# Shaping a nanobody against a BrnT family toxin

One leucine stands out on this bacterial BrnT family toxin: it lies in a strand and offers a nanobody both a hydrophobic side chain to rest against and a backbone to pair with. The structures and binding changes described here are a computer model's predictions, not experimental observations.

Target sequence: MPLTFEWDANKARTNLAKHGIGFEEASTVFGDNLSLTILDPLHSEMEDRFVTIGTSHRGKLLVVVHTERGENMRIISARPARRREQKSYEEKTSEIQ

Starting nanobody: EVQLVESGGGVVQPGGSLRLSCAASGFTFKRYDMYWYRQAAGIERELIASIGVVGIRTYVDSVKGRFTISRDNSENTMYLQMNSLRAEDTGLYYCAAGRVSEGDFEIRGPDYWGQGTLVTVSS

Predicted structure:
């Protein structure tokens, strides 16, 4: 079954204005078989937050913050990867291949 | 305290199917990337499939299209569906788990290993 996504509409609008990244594009990161996921240490105590780095269907490397909501993946924020994050992604994905 | 218990191994004819299970306990399953490794006689243990915390799967070329990895976080269990089995698939199959990193995207190996379940593919 495909992943299903949800998000707050106001956050999606603000995220697009701030970072230039829409949440529909952000959701395509989860189609990247080379994406990498870590636990977000700031919000882990009562509700796990995860950070996924991966390439969108438009070819942009994005960092997506998300959490689990039942069977849905809730997208919280999305932005382009920073240089350090891009280097980490490239290093780790070259070892997988 | 941590346990990974494989099951579902056995003897099967070429072209047959098996489903392996890995029951996990003693850690927060949904925070771990999960792996299947196999070891044939005289060969180093090799990674054959992985499934991350968000459900993204990877496979080595020799099993692509024949094996399917999956996980059920509500049951703390990972599976490997093995179809179109070949003699070369004979070996000891290990479940492994690696905690996802916090902060930086680091390379980490598995933290925990099961004891293995034997798969024999023979005529």
């Amino acid at each position: 079954m495909p992943l299903t996504f949800e998000w707050d509409a106001n956050k999606a609008r603000t995220n697009l204005a701030k970072h230039g990244i829409g949440f529909e594009e952000a959701s395509t990161v989860f189609g990247d078989n080379l994406s990498l996921t870590i636990l977000d240490p700031l919000h882990s105590e009562m509700e796990d937050r995860f950070v996924t780095i991966g390439t969108s269907h438009r070819g942009k490397l994005l960092v997506v913050v998300h959490t689990e909501r039942g069977e849905n993946m809730r997208i919280i924020s999305a932005r382009p990867a920073r240089r350090r994050e891009q280097k980490s992604y490239e290093e780790k994905t070259s070892e997988i291949q | 305290e941590v346990q990974l218990v494989e099951s579902g191994g056995g003897v099967v004819q070429p072209g047959g199917s098996l489903r392996l299970s890995c029951a996990a306990s003693g850690f927060t399953f949904k925070r771990y990337d999960m792996y299947w490794y196999r070891q044939a006689a005289g060969i180093e243990r090799e990674l054959i499939a992985s499934i991350g915390v968000v459900g993204i799967r990877t496979y080595v070329d020799s099993v692509k299209g024949r094996f399917t990895i999956s996980r059920d976080n509500s049951e703390n269990t990972m599976y490997l569906q093995m179809n179109s089995l070949r003699a070369e698939d004979t070996g000891l199959y290990y479940c492994a788990a690696g905690r996802v990193s916090e902060g930086d995207f680091e390379i980490r190996g598995p933290d925990y290993w099961g004891q293995g379940t034997l798969v024999t593919v023979s005529s």

Numbering runs sequentially along each chain, without an antibody scheme. The leucine is target Leu39, and the binder's CDR3 loop lies along its strand. CDR1 reaches target Asp48, while CDR2 covers target Phe30, Thr37, Phe50 and Met73. Each round edits the working design, the best nanobody so far, and is judged against it.

## CDR3 along the target strand

Round 1 puts arginine in place of Ser101 and asparagine in place of Asp104. The serine shares a backbone hydrogen bond with target Leu39, and the aspartate grazes target Ile38. The pair is likely a setback. No reliable bound structure emerges to explain why, and both edits are dropped.

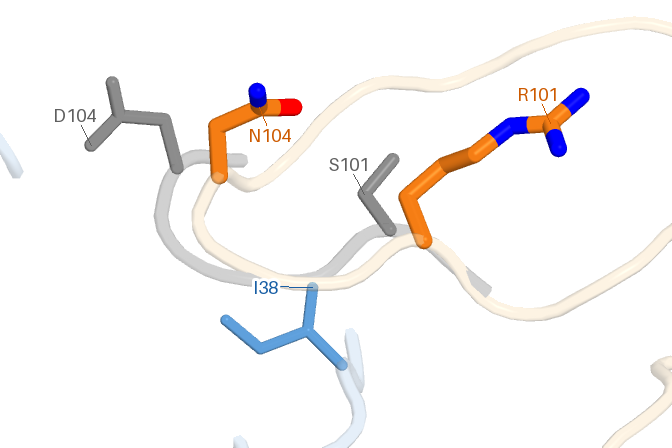
Arginine in place of Ser101 and asparagine in place of Asp104 near target Ile38, with old side chains gray, new ones orange and target residues blue. Throughout, dashed lines are the polar contacts of just the one model drawn; the text counts only contacts that most of the models share.

Round 2 tries arginine in place of Ile107, which rests against target Lys92. For the complex, this is predicted to be a strongly affinity-enhancing change. Arg107 hydrogen-bonds to the backbone of target Leu34 and lies against Leu36, Lys92 and Ile96. Binder Gly103 gains a backbone bond to target Leu39, and CDR3 packs more widely, although binder Val54 leaves target Phe30. Arginine probably suits this spot because its long stem can pack while its tip reaches a backbone oxygen. The edit is kept.

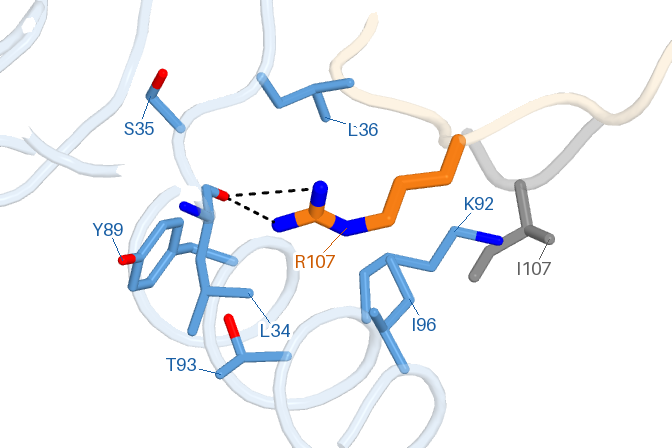
Arginine in place of Ile107, with target Leu34, Leu36, Lys92 and Ile96.

## Around target Asp48 and Leu39

Round 3 puts arginine in place of Lys30, a CDR1 residue that only brushes target Asp48 and Phe50. The modelled interface is plausibly about as stable as before. Arg30 forms a salt bridge with target Asp48, but the cost of drawing both charges out of water may offset the attraction. The working design keeps its lysine.

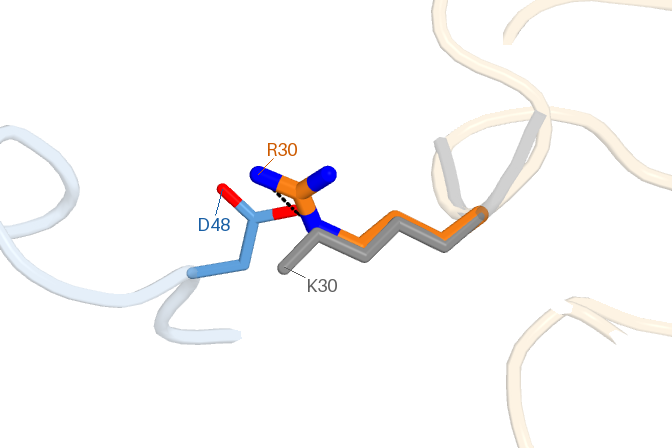
Arginine in place of Lys30, beside target Asp48.

Round 4 combines phenylalanine in place of Lys30 with leucine in place of Glu102. The lysine skims target Asp48 and Phe50, and the CDR3 glutamate lies against target Leu39 and Pro41. The combination is likely a major setback. Phe30 of the binder touches target Asp48, while Leu102 keeps target Leu39 but loses Pro41. Either exchange of a charged group for a hydrophobic one could be responsible, and neither is kept.

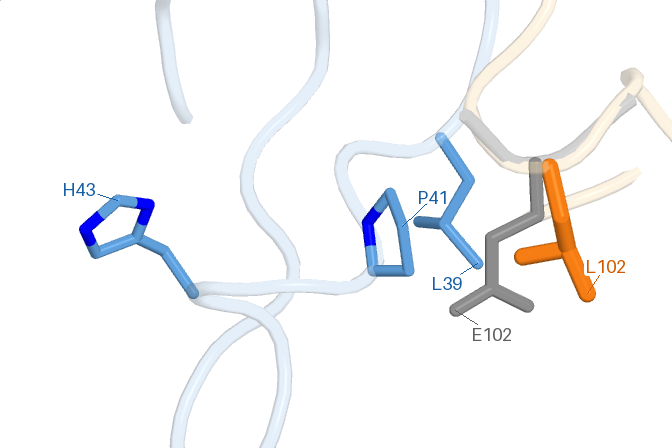
Leucine in place of Glu102, with target Leu39, Pro41 and His43.

Round 5 pairs arginine in place of Lys30 with tyrosine in place of Arg31. Next to the loosely engaged lysine, Arg31 contacts target Leu39 and forms a salt bridge with Asp48. The variant is predicted to enhance affinity. Arg30 takes over the salt bridge, while Tyr31 packs against target Leu39, Asp48 and Phe50 and hydrogen-bonds to the aspartate. In CDR3, Phe105 gains target Thr52, and Arg107 gains a bond to the backbone of target Tyr89 while losing Ile96. Since Arg30 alone changes little, the tyrosine probably supplies the gain, perhaps with its neighbor's help. Both edits are carried forward.

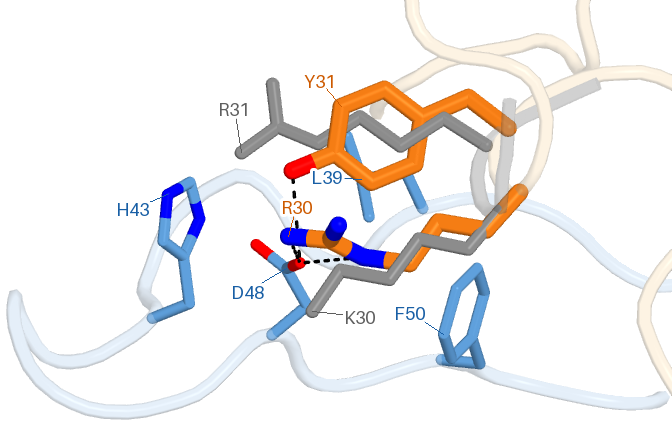
Tyrosine in place of Arg31 and arginine in place of Lys30, with target Leu39, Asp48 and Phe50.

## Target Phe30 and the C-terminal stretch

Round 6 introduces threonine in place of Ile56 in CDR2 and histidine in place of Pro110 in CDR3. The old residues touch target Phe30 and Ile96, respectively. The computed interface is plausibly less stable. Thr56 scarcely reaches target Leu3 and Phe30, and His110 finds no lasting partner. Weakening two hydrophobic contacts without adding a bond may explain the result. The pair is set aside.

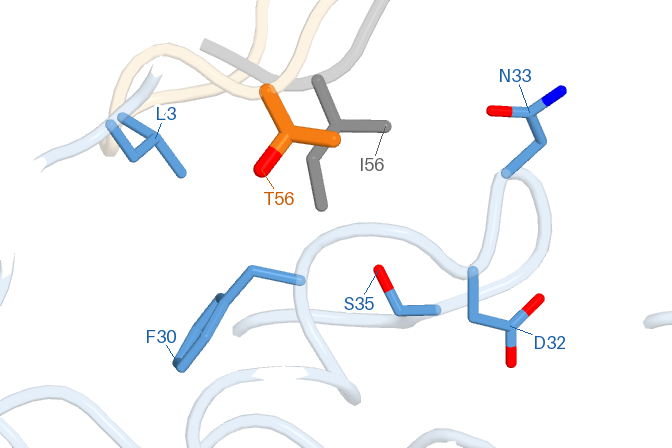
Threonine in place of Ile56, with target Leu3, Phe30, Asn33 and Ser35.

Round 7 tests lysine in place of Arg107. In the working design, this arginine bonds to the backbone of target Leu34, Tyr89 and Glu91 and packs against Leu36, Lys92 and Thr93. The edit is likely a large step backward. Of those contacts, lysine retains only Leu36, and binder Gly103 loses its bond to target Leu39. Positive charge seems insufficient: arginine's broad guanidinium group can bridge backbone oxygens in a way that lysine's compact tip apparently cannot. Arginine stays.

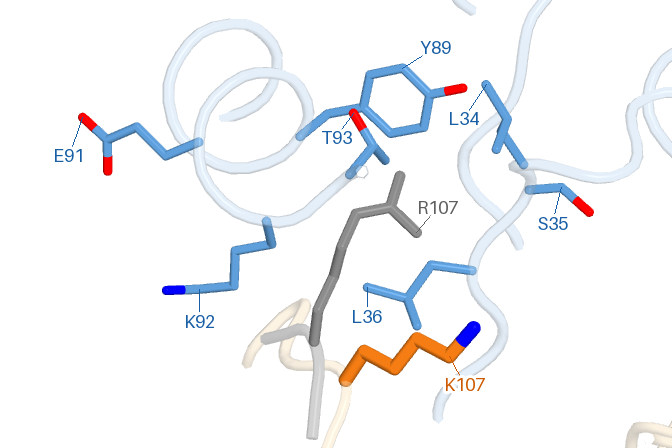
Lysine in place of Arg107, with target Leu34, Leu36, Tyr89 and Glu91.

Round 8 puts phenylalanine in place of Arg107, starting from the same network of bonds and packing. This change is expected to reduce affinity sharply and is not kept. The variant cannot be placed on the target with confidence, though an aromatic ring plainly lacks the donors for arginine's hydrogen bonds.

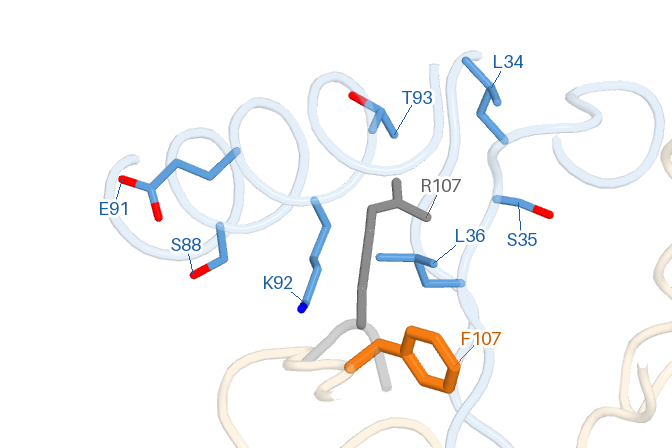
Phenylalanine in place of Arg107, with target Leu34, Leu36, Glu91 and Lys92.

Round 9 uses glycine in place of Glu106 and threonine in place of Gly109, both in CDR3. The glutamate lightly touches target Leu36 and Ile38, and the original glycine grazes Ile96. The interface is predicted to be much less stable. Neither new residue engages the target firmly, and binder Glu102, Phe105 and Arg107 lose contact with target Pro41, Thr52 and Tyr89, respectively. Removing one glycine and adding another may alter the loop's preferred shape. Both edits are dropped.

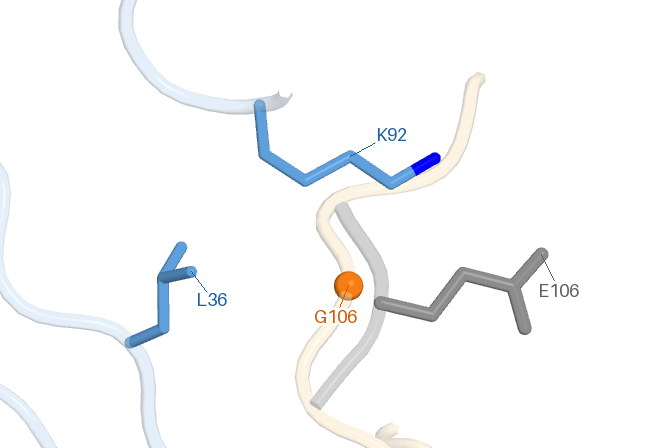
Glycine in place of Glu106, with target Leu36 and Lys92.

## CDR2 and CDR3 across the target's strands

Round 10 brings asparagine in place of Val54 and phenylalanine in place of Glu102. The CDR2 valine meets target Met73, while the glutamate meets Leu39 and Pro41. Together the edits are likely a severe setback, and they are discarded. Without a trustworthy bound structure, the contacts cannot tell us which is at fault.

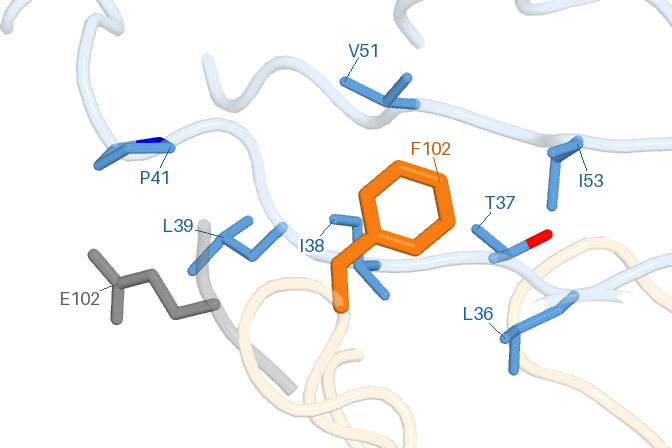
Phenylalanine in place of Glu102, overlaid on the working design's pose, with target Ile38, Leu39 and Pro41.

Round 11 sets alanine in place of Val53 and glutamate in place of Arg107. The CDR2 valine packs against target Thr37 and Phe50, and the arginine links the backbone of target Leu34, Tyr89 and Glu91. The computed effect is a large loss of affinity. The bound arrangement is uncertain, but glutamate should be a poor partner for backbone oxygens, and alanine offers less packing surface. Neither is adopted.

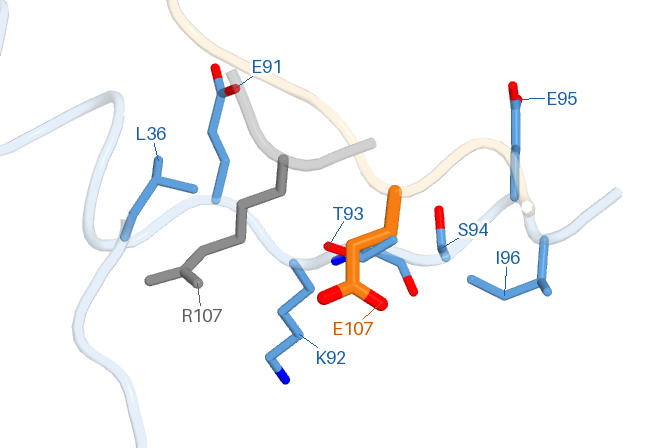
Glutamate in place of Arg107, overlaid on the working design's pose, with target Leu36, Glu91, Lys92 and Glu95.

Round 12 puts proline in place of both Ile56, which touches target Phe30, and Glu102, which touches target Leu39 and Pro41. The modelled interface is plausibly far less stable, and no dependable placement is found. Proline restricts the backbone and removes an amide hydrogen, which could disturb either loop. The working design is unchanged.

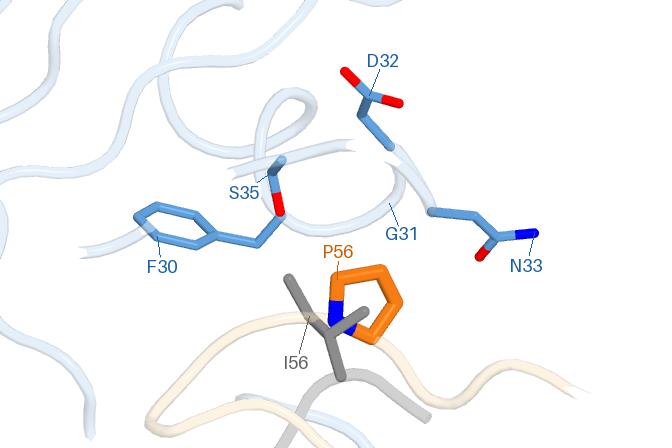
Proline in place of Ile56, with target Phe30, Asn33 and Ser35.

Round 13 tries asparagine in place of Arg107 and isoleucine in place of Pro110. The arginine bonds to target Leu34, Tyr89 and Glu91, and the proline rests on Ile96. This is likely a substantial setback. Asn107 bonds to target Glu95 instead, Ile110 makes no persistent contact, and binder Phe105 loses target Thr52 and Val63. Asparagine may be too short to span the site, though the other edit could contribute. Both are dropped.

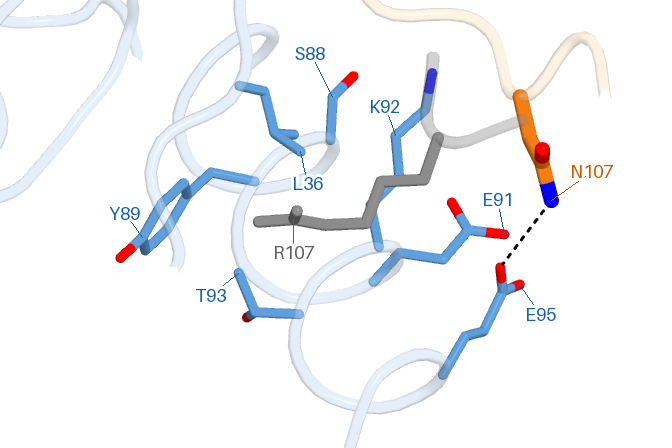
Asparagine in place of Arg107, with target Leu36, Tyr89, Glu91 and Glu95.

Round 14 combines alanine in place of Ser101 with proline in place of Asp104. The serine pairs with the backbone of target Leu39 and packs against Ile38, which the aspartate only brushes. The variant is predicted to lower affinity greatly and is set aside. Distortion of CDR3 is possible, but there is no reliable structure to confirm it.

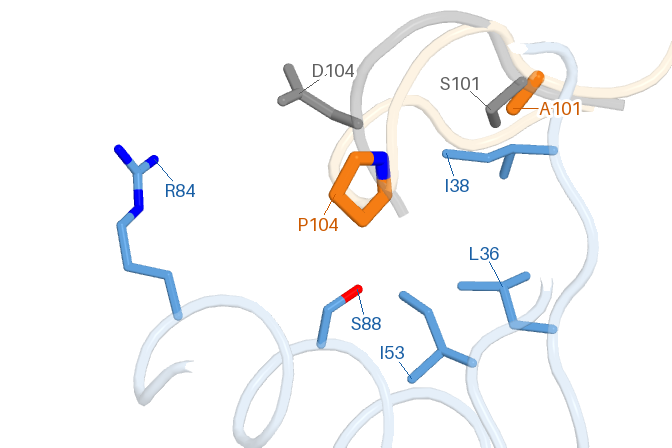
Alanine in place of Ser101 and proline in place of Asp104, with target Leu36, Ile38 and Arg84.

Round 15 pairs lysine in place of Arg99 with proline in place of Asp104. These CDR3 positions make glancing contact with target Leu39 and Ile38, respectively. The predicted interface is plausibly less stable. Lys99 has no steady partner, and Pro104 still grazes target Ile38. Binder Glu102 loses target Pro41, and binder Gly103 loses its backbone bond, suggesting a shift in the loop. Neither edit is retained.

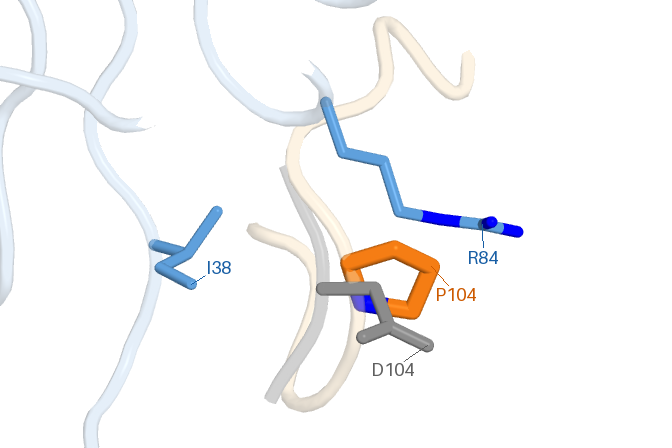
Proline in place of Asp104, with target Ile38 and Arg84.

Round 16 introduces tyrosine in place of Glu102 and leucine in place of Arg107. The glutamate covers target Leu39 and Pro41, while the arginine bridges the target backbone beside Leu36. The pair is likely a major setback. Tyr102 preserves the glutamate's packing partners, but Leu107 merely rests against target Glu95 and Ile96, and binder Phe105 loses target Val63 and Glu85. The missing hydrogen bonds are a reasonable suspect, although tyrosine may also cost something. Both edits are discarded.

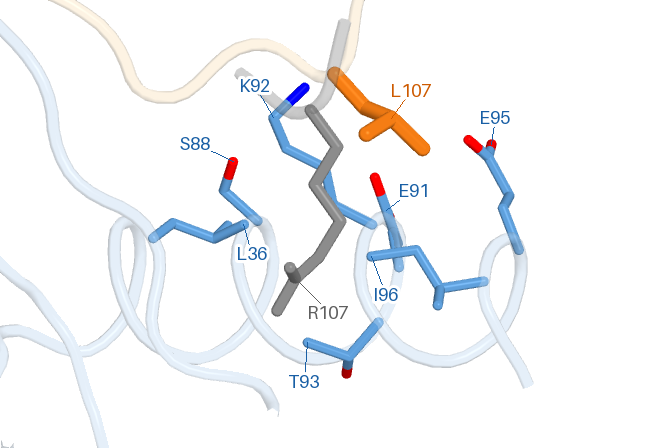
Leucine in place of Arg107, with target Leu36, Glu95 and Ile96.

## The target loops at Asn33 and Pro41

Round 17 puts asparagine in place of both Ile56, which lies against target Phe30, and Asp104, which skims target Ile38. For the complex, this is computed to be an affinity-enhancing change. Asn56 packs against target Asn33 and bonds to the backbone of Asn33 and Ser35. Binder Arg57 adds a backbone hydrogen bond to target Asn33, and binder Val54 gains target Phe30 and Thr37. Asn104 remains peripheral. The contacts point to CDR2, where an amide may reach backbone groups that threonine does not, but neither edit is tested alone. Both join the working design.

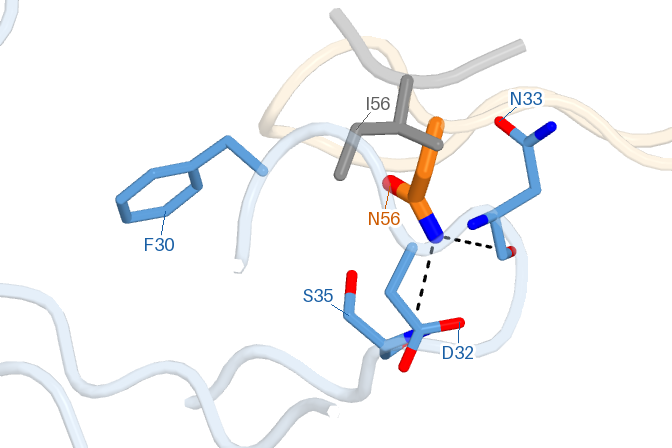
Asparagine in place of Ile56, with target Phe30, Asp32, Asn33 and Ser35.

Round 18 tests methionine in place of Glu102, which still rests on target Leu39 and Pro41. The interface is expected to be far less stable. Methionine keeps both partners, so local packing does not explain the loss. Farther away, binder Asn56 loses its hold on target Asn33, and binder Val54 trades target Thr37 for His66. Glutamate's charge or polarity may help seat the nanobody, which would fit the other replacements tried here. Glutamate stays.

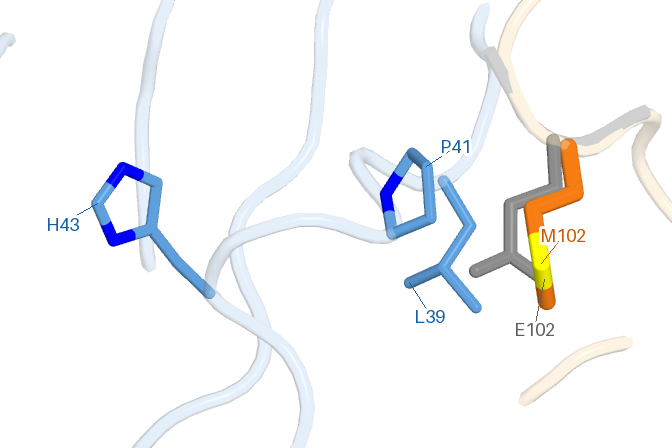
Methionine in place of Glu102, with target Leu39, Pro41 and His43.

## The whole interface

The best design overall comes from round 17 and is predicted to bind far better than the start, with a confidently modelled interface. It carries Arg30, Tyr31, Asn56, Asn104 and Arg107.

Final nanobody: EVQLVESGGGVVQPGGSLRLSCAASGFTFRYYDMYWYRQAAGIERELIASIGVVGNRTYVDSVKGRFTISRDNSENTMYLQMNSLRAEDTGLYYCAAGRVSEGNFERRGPDYWGQGTLVTVSS

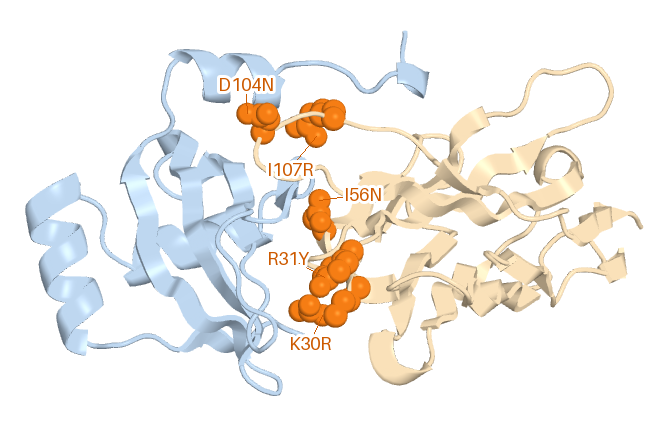
The final complex, with the target pale blue, the binder pale orange and side chains that differ from the start shown as orange spheres.

The predictions favor a binder that hydrogen-bonds to this target's exposed backbone while covering the hydrophobic side chains nearby. The clearest preference is arginine at binder position 107, linking target Leu34 to Tyr89 and Glu91. Binder Ser101 and Gly103 pair with the backbone of target Leu39, with glutamate favored between them. Binder Phe105 covers a broad patch including target Leu36, Ile38, Val51 and Ile53, although no alternative is tested there.

In CDR1, the predictions favor tyrosine at 31 against target Leu39 and Phe50, alongside arginine at 30 for target Asp48. In CDR2, the favored design keeps compact hydrophobic valines at 53 and 54 and offers an amide at 56 to the backbone of target Asn33 and Ser35. That last preference is seen only together with binder Asn104.

The predictions argue against replacing binder Arg107, even with lysine, and against hydrophobic substitutes for Glu102. More tentatively, because those edits come in pairs, they also discourage adding or removing proline or glycine in CDR3, where residues that hardly meet the target may position the ones that do.